Scientist: The target is a DUF6916 family protein from Tistrella mobilis: MQPDTRTFAIPSASDFESALGTTFVVPGETPDAPIEILTLRRVERRKPSPPAFAEHFSLILRGSRTDVSIDPQMVLLEHETLGVLHLFMSPFGLTPEGLVRYQIVFA

The starting design is an antibody Fv: VH: EVKLQESGGGLVQPGGSLKLSCATSGFTFSDYFMYWVRQTPEKRLEWVAYISTEGSATYYPDTVKGRFTISRDNAKNTLYLQMSRLKSEDTAMYYCAREDDYSPLDYWGQGTTVTVSS VL: DIVLTQSPSSLSASLGDTITITCHASQNVYDLLSWYQQKPGNIPKLLIYKASSLLTGVPSRFSGSGSGTGFTLTISSLQPEDIATYYCQQNYRRHNTFGGGTKLEIK

The two are predicted to dock like this:
Amino acid sequence: MQPDTRTFAIPSASDFESALGTTFVVPGETPDAPIEILTLRRVERRKPSPPAFAEHFSLILRGSRTDVSIDPQMVLLEHETLGVLHLFMSPFGLTPEGLVRYQIVFA
Amino acid sequence: EVKLQESGGGLVQPGGSLKLSCATSGFTFSDYFMYWVRQTPEKRLEWVAYISTEGSATYYPDTVKGRFTISRDNAKNTLYLQMSRLKSEDTAMYYCAREDDYSPLDYWGQGTTVTVSS
Amino acid sequence: DIVLTQSPSSLSASLGDTITITCHASQNVYDLLSWYQQKPGNIPKLLIYKASSLLTGVPSRFSGSGSGTGFTLTISSLQPEDIATYYCQQNYRRHNTFGGGTKLEIK
């Protein structure tokens, strides 16, 4: 038996596209009181600027609360299949219902 | 006014194919995830497919995976469900439905009936 | 998949009664649970989202409660127009599964 010692790889744009419509939990102080539950709504791919060939894409996530807006910061995100991610996330608007839209950019 | 209207149902023999359409109006269709949900003769509700806003991701339960294909034409504000290798257990009323943001399915069409019978 | 078990499967009650319908989720769905009403011959209609939030136009005699794995729909002062089948649906994981339904009859 050999434990899995692989370094966590950042998910690709395709990995996130497979997760469209799924939820990401921003954990709170207790497991049953998360800060937010976000739904992945869109993966936006962009051409990298030369000379870079790294994949450039953004995630658009939508919050579930009208009374909370998470300031720009590193956030822990728990996901059913993608595991635990620690990514910089920022708000960038509201839905008509008052839910916060968030963005995570991969350069 | 939000409207969803399904069409294309009918009587088909086992192993047959049908393509359902859902014409939409009254909202920006390309902003919404769309669903097909069916109601069996026993009145159980089952989702059968959903599709992301741009159509880049589609999802199916194991019961229909490989047999059903959801698609959308955002220029025509229309959702589709291609059904193949139909079985008697696919007999149901088929609804298209809109997912509103964090909310559940807030608008449903009137449904179209699919009957799979010898 | 998250399995939703509704109880009871059918219920007969008198006008003016208060009744409760339960929905049990096989896994934590937080407060991401919705209730639908389907009157005979009609399409399903959303009543409650996020466990307890009434949709605009839904009479206040309807209420929802619960979080995690246990949820309740309560109808007070039962009216003739409340004859319907009621369904719960989880909105936490993709495969937005439905409960099996509870058929309400007025005797």

How does it sit, numbering each chain sequentially?

Colleague: All structures and outcomes here are predicted, not measured. Heavy-chain F33 rests against target L20, G21 and R41, heavy-chain E99 forms a salt bridge with R41, and CDR-H3 reaches toward R62 and E97. The light chain covers target T23, V25, P34 and I37, and its R93 pairs with E80.

Scientist: The first round is heavy-chain A57G, in CDR-H2, where the alanine leans on target L20. What happens?

Colleague: The modelled interface improves, and this becomes the baseline. Glycine only grazes target E17 and L20, but heavy-chain Y50 gains a hydrogen bond to the L20 backbone and heavy-chain S56 meets E17. Losing the methyl may let the loop settle.

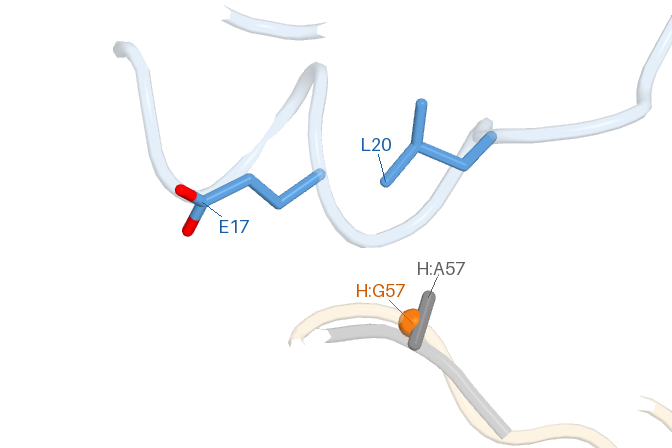
Heavy-chain A57G near target E17 and L20, with the old side chain gray, the new orange and target residues blue. In every panel, a dashed line is a polar contact in that particular model; a bond that most other predictions lack is treated as absent in the text.

Scientist: What about heavy-chain F33W with S56P? F33, in CDR-H1, covers target L20, G21 and R41, and S56 touches E17.

Colleague: The pair ranks far lower, with no reliable placement on the target. A larger ring could crowd the site, or proline could distort CDR-H2.

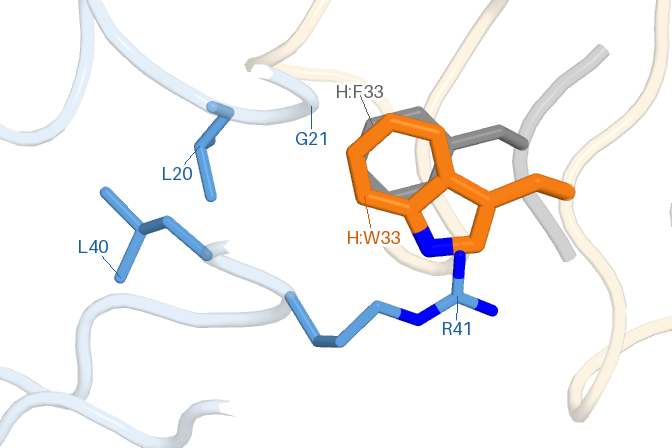
Heavy-chain F33W with target L20, G21 and R41.

Scientist: Next come heavy-chain S56W, beside target E17, and light-chain Y30F, in CDR-L1 against P34 and I37.

Colleague: That is a much poorer predicted binder. Both new residues keep the same partners, so the contacts don't explain it.

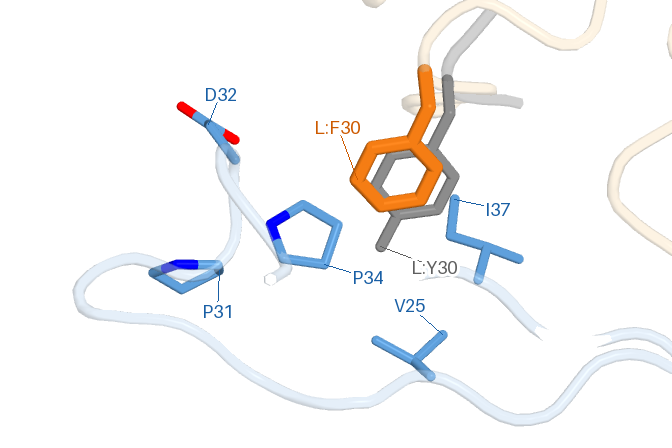
Light-chain Y30F with target V25, P34 and I37.

Scientist: And heavy-chain F33L with light-chain R93K? One sits over target L20, G21 and R41, and the other, in CDR-L3, pairs with E80.

Colleague: The modelled interface deteriorates sharply, and the binding position becomes uncertain. Leucine lacks the flat ring and lysine the broad guanidinium group, but their effects can't be separated here.

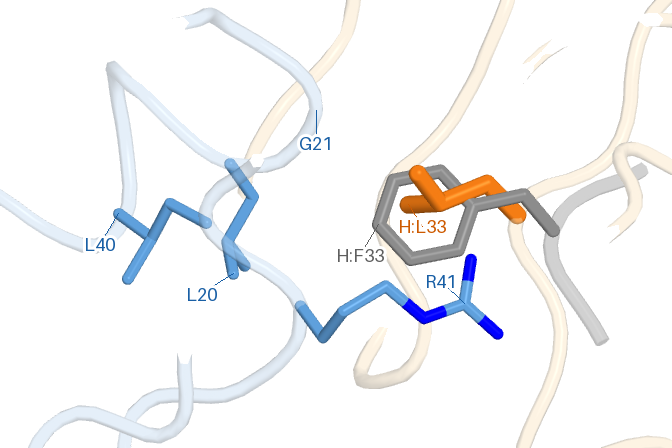
Heavy-chain F33L with target L20, G21 and R41.

Scientist: Take heavy-chain E54L and P104S with light-chain Y92F. E54 now just brushes target R42, P104 has no lasting contact, and Y92 lies against T23, hydrogen-bonding to it through its own backbone.

Colleague: This ranks far better, and all three mutations join the baseline. Light-chain F92 keeps that bond and also reaches target V25 and I37, a greasy patch that plausibly suits phenylalanine. Heavy-chain L54 and S104 make little or no contact, while heavy-chain D101 trades salt bridges with target R41 and R101 for a hydrogen bond to T95 and a place near the like-charged E97. No single mutation can take the credit.

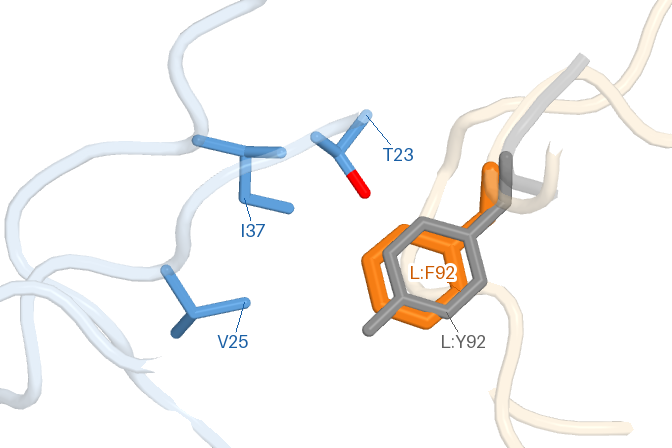
Light-chain Y92F with target T23, V25 and I37.

Scientist: What does light-chain H95P do? That CDR-L3 histidine has no regular target partner.

Colleague: It is predicted to be tolerated, ranking about level, so the baseline stays. Proline has no partner either, though neighbouring light-chain R94 moves its hydrogen bond from the backbone of target S18 to that of G21.

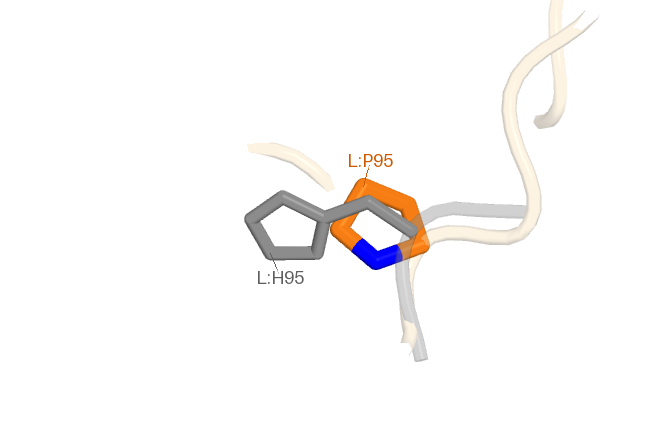
Light-chain H95P, with no target residue close enough to draw.

Scientist: And light-chain R94P? The arginine bonds to the target S18 backbone and touches T22.

Colleague: It ranks lower. Proline only skims target G21 and cannot donate a hydrogen bond. Heavy-chain Y59 picks up the S18 backbone, apparently without making up for the arginine.

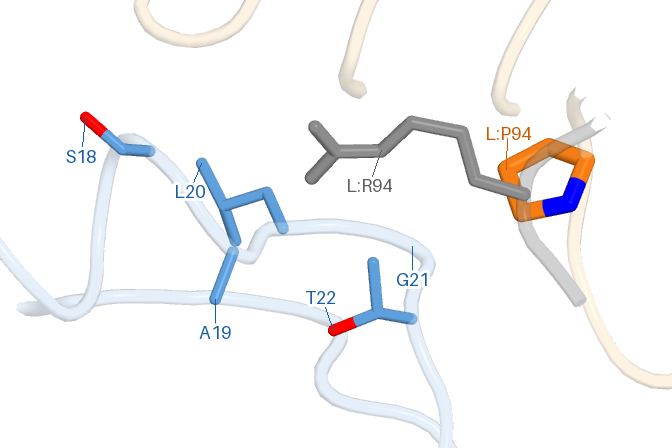
Light-chain R94P with target S18, G21 and T22.

Scientist: Now heavy-chain Y32F, G57N and Y59P. Y32 is marginally near target R41, G57 grazes E17 and L20, and Y59 bonds to the backbones of E17 and L20.

Colleague: The ranking is essentially unchanged, and we keep the baseline. F32 stays peripheral and P59 loses contact, but N57 bonds to the target backbone at S18 and L20. Its amide may replace what the tyrosine supplied.

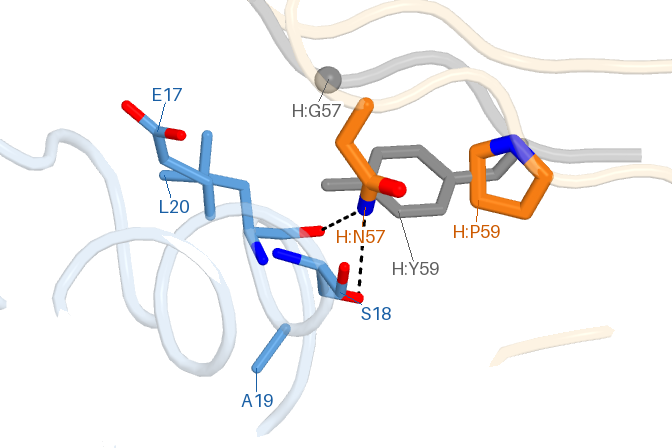
Heavy-chain G57N and Y59P with target E17, S18 and L20.

Scientist: How about light-chain N91Q together with H95P? Neither original residue holds a contact with the target.

Colleague: The combination is predicted to be advantageous and becomes the baseline. Q91 only brushes target T23, P95 stays clear, and heavy-chain D101 loses a salt bridge with R62, so contacts offer little explanation. Since H95P alone is neutral, I infer that N91Q matters, by itself or with the proline, perhaps by shaping CDR-L3.

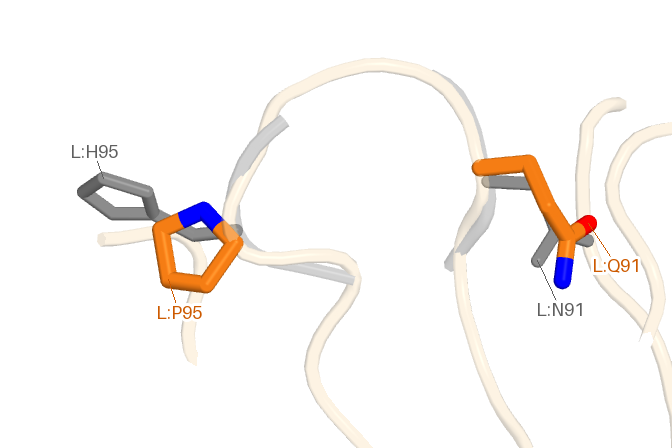
Light-chain N91Q and H95P, with no target residue close enough to draw.

Scientist: Consider heavy-chain G57S, Y102R and S103T. G57 grazes target E17 and L20. In CDR-H3, Y102 lies against target E97 and L99, and S103 hydrogen-bonds to R62.

Colleague: That design ranks far worse. S57 gains a bond to the target E17 backbone, but R102 keeps only E97 and T103 merely skims T39 and R62. Losing the hydrophobic L99 contact and the R62 bond could both contribute.

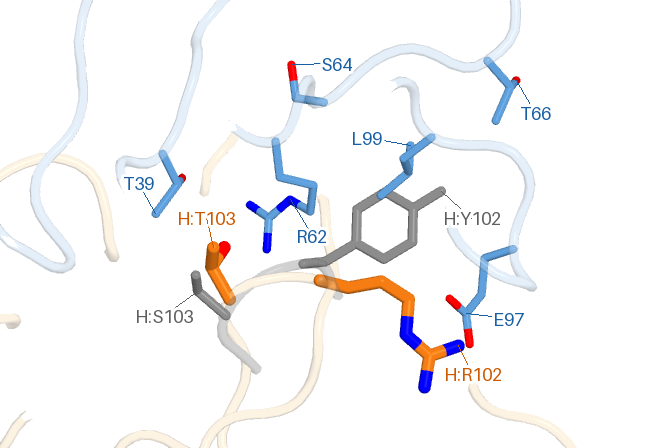
Heavy-chain Y102R and S103T with target T39, R62, E97 and L99.

Scientist: What if heavy-chain F33W comes with E99D? Both original residues meet target R41, E99 through a salt bridge, and F33 also covers L20 and G21.

Colleague: The pair is predicted to be very damaging. Both keep their partners, yet heavy-chain Y50 loses its contact with target G21, and heavy-chain S52 loses L20. A bulkier ring or a shorter acid may disturb the surrounding fit.

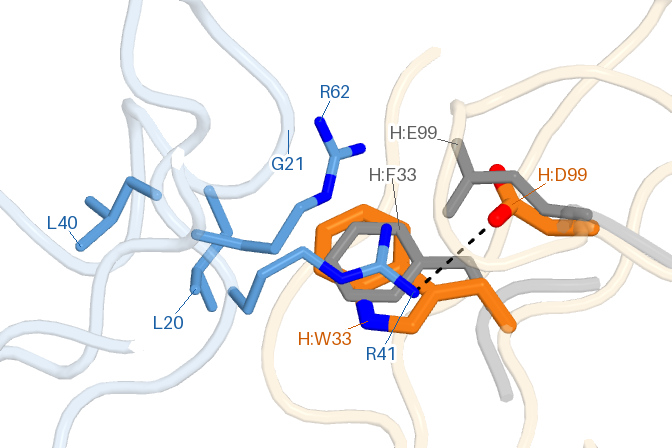
Heavy-chain F33W and E99D with target L20, G21 and R41.

Scientist: And heavy-chain F33L with D100H? F33 has those same partners, while D100 hardly reaches target R62.

Colleague: It ranks about the same, leaving the baseline in place. The binder shifts, with L33 touching only target L20 and H100 making no lasting contact. Heavy-chain Y50 and S56 gain hydrogen bonds to target E17, which may compensate. So the ring is not indispensable in every setting.

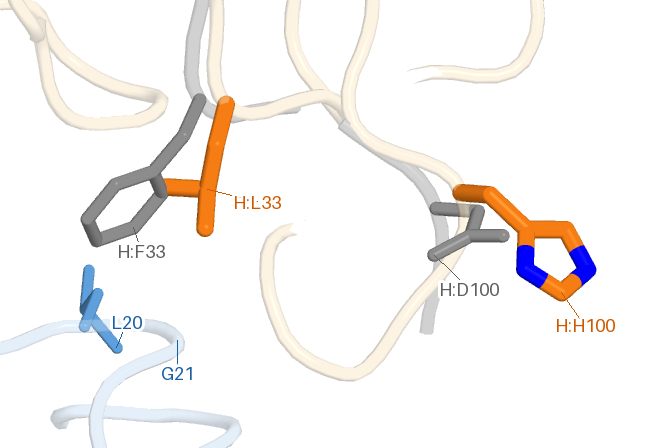
Heavy-chain F33L and D100H with target L20 and G21, the old binder overlaid on the new pose.

Scientist: Then heavy-chain S56R, D100Y and S103Y? S56 touches target E17, D100 is just within reach of R62, and S103 bonds to R62.

Colleague: The modelled interface deteriorates. R56 forms a salt bridge with target E17 but approaches the positive R45, and Y100 stays marginal. Y103 bonds to target T39 and the I37 backbone, and rests against R62 without bonding to it. Repulsion or that missing bond may outweigh the gains.

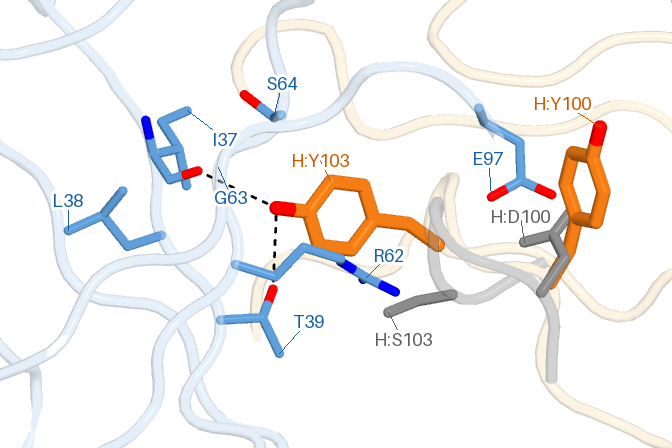
Heavy-chain S103Y and D100Y with target I37, T39, R62 and E97.

Scientist: Suppose heavy-chain S103Y comes with F33S, changing both the partner of target R62 and the ring over L20, G21 and R41.

Colleague: It is a far poorer predicted binder, with no dependable docking position. Serine would leave much of the ring's space empty, although the tyrosine may share the blame.

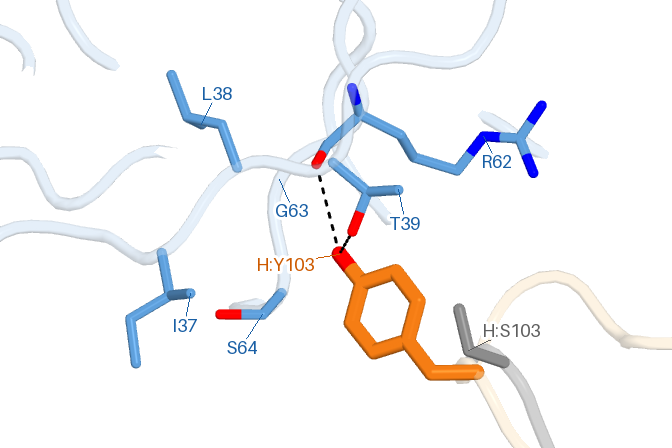
Heavy-chain S103Y with target I37, T39, R62 and S64.

Scientist: What about heavy-chain F33I and S56G, at the ring over target L20, G21 and R41 and the serine beside E17?

Colleague: They rank lower. The binder moves, I33 retains only target L20, and G56 bonds to E17 through its backbone. CDR-H3 gains interactions with target R41, but heavy-chain Y50 and S52 lose their packing against G21 and L20 respectively. Perhaps the new position fits less snugly.

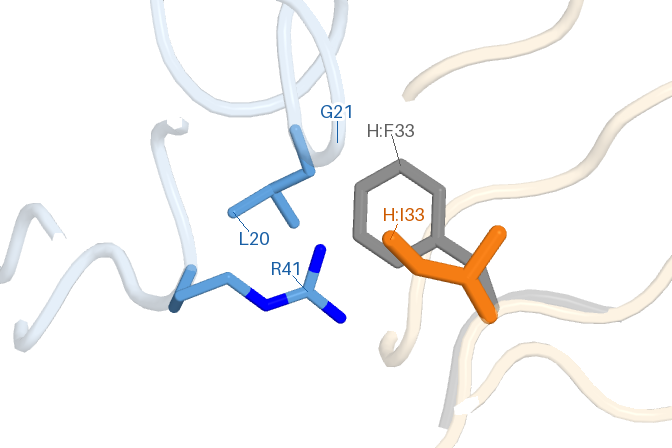
Heavy-chain F33I with target L20, G21 and R41, the old binder overlaid on the new pose.

Scientist: And heavy-chain S103V alone, at the serine bonded to target R62?

Colleague: It is predicted to be damaging. Valine has no hydroxyl and loses contact. Heavy-chain D101 gains salt bridges with target R41 and R62, but light-chain L32 leaves I37. This suggests the serine's bond helps position the loop.

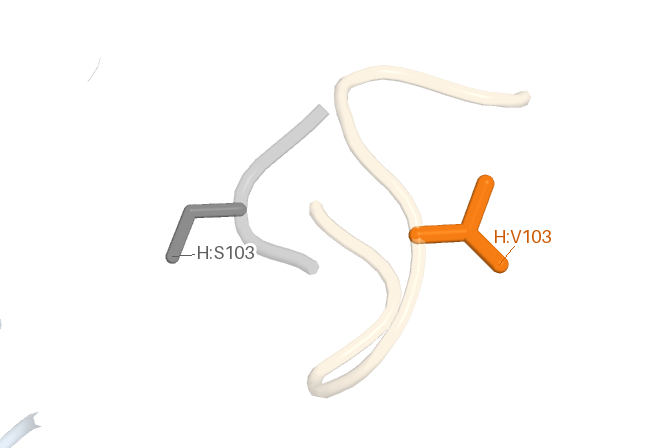
Heavy-chain S103V, the old binder overlaid on the new pose, with no target residue close enough to draw.

Scientist: Take heavy-chain F33H with light-chain K50R. F33 covers target L20, G21 and R41, and K50, in CDR-L2, bonds to the S64 backbone.

Colleague: The design ranks much worse and has no trustworthy pose. Polar histidine may suit target L20 poorly, or arginine may not fit beside S64.

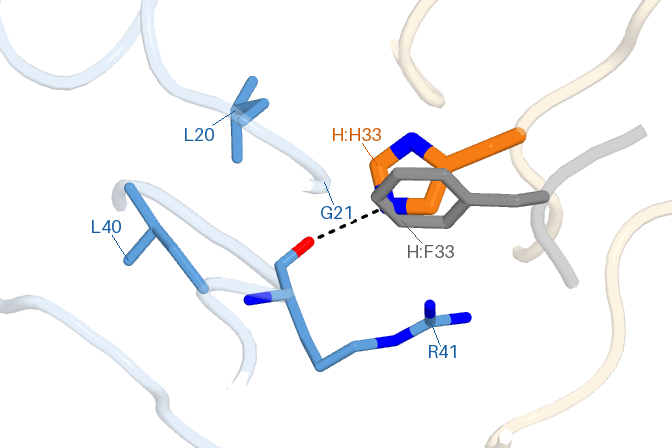
Heavy-chain F33H with target L20, G21 and R41.

Scientist: What does heavy-chain S103W do in place of the serine that bonds to target R62?

Colleague: It makes a poorer predicted binder. Tryptophan bonds to target T39 and lies against S64, but gives up the R62 bond. Threonine, tyrosine and valine lose it too, so serine's small size and hydroxyl probably both count.

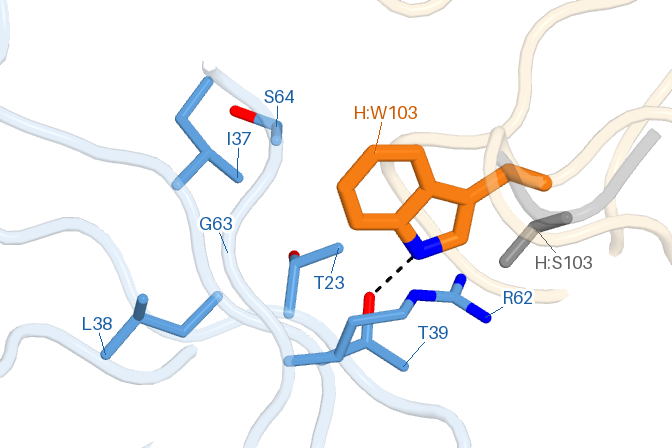
Heavy-chain S103W with target T39, R62 and S64.

Scientist: Which design comes out best?

Colleague: The one carrying heavy-chain E54L, A57G and P104S with light-chain N91Q, Y92F and H95P. It ranks far above the start, with a confidently predicted interface: VH: EVKLQESGGGLVQPGGSLKLSCATSGFTFSDYFMYWVRQTPEKRLEWVAYISTLGSGTYYPDTVKGRFTISRDNAKNTLYLQMSRLKSEDTAMYYCAREDDYSSLDYWGQGTTVTVSS VL: DIVLTQSPSSLSASLGDTITITCHASQNVYDLLSWYQQKPGNIPKLLIYKASSLLTGVPSRFSGSGSGTGFTLTISSLQPEDIATYYCQQQFRRPNTFGGGTKLEIK

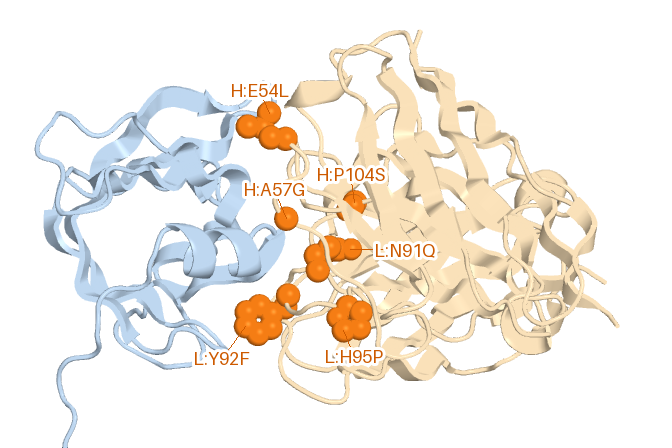
The final complex, with the target pale blue, the binder pale orange and side chains that differ from the start as orange spheres.

Scientist: So what does this target want from a binder?

Colleague: The predictions favor hydrophobic cover on two patches: heavy-chain F33 and Y50 over target L20 and G21, and light-chain Y30, L32 and F92 across V25, P34 and I37. Around them sit heavy-chain Y102 against target L99 and salt bridges from heavy-chain E99 to R41 and light-chain R93 to E80, though none of these is tested alone.

Single mutations give firmer support for glycine over alanine at heavy-chain 57, a small hydroxyl-bearing serine at heavy-chain 103 for target R62, and arginine at light-chain 94 to reach the target backbone. Glutamine at light-chain 91 with proline at 95 is favored despite scant contact.

The predictions discourage proline at light-chain 94 and bulky or nonpolar residues at heavy-chain 103. Replacing heavy-chain F33 looks risky, although it always changes alongside another residue and leucine is tolerated in one pairing. Extra hydrogen bonds and salt bridges don't reliably improve predicted binding when they displace the existing fit.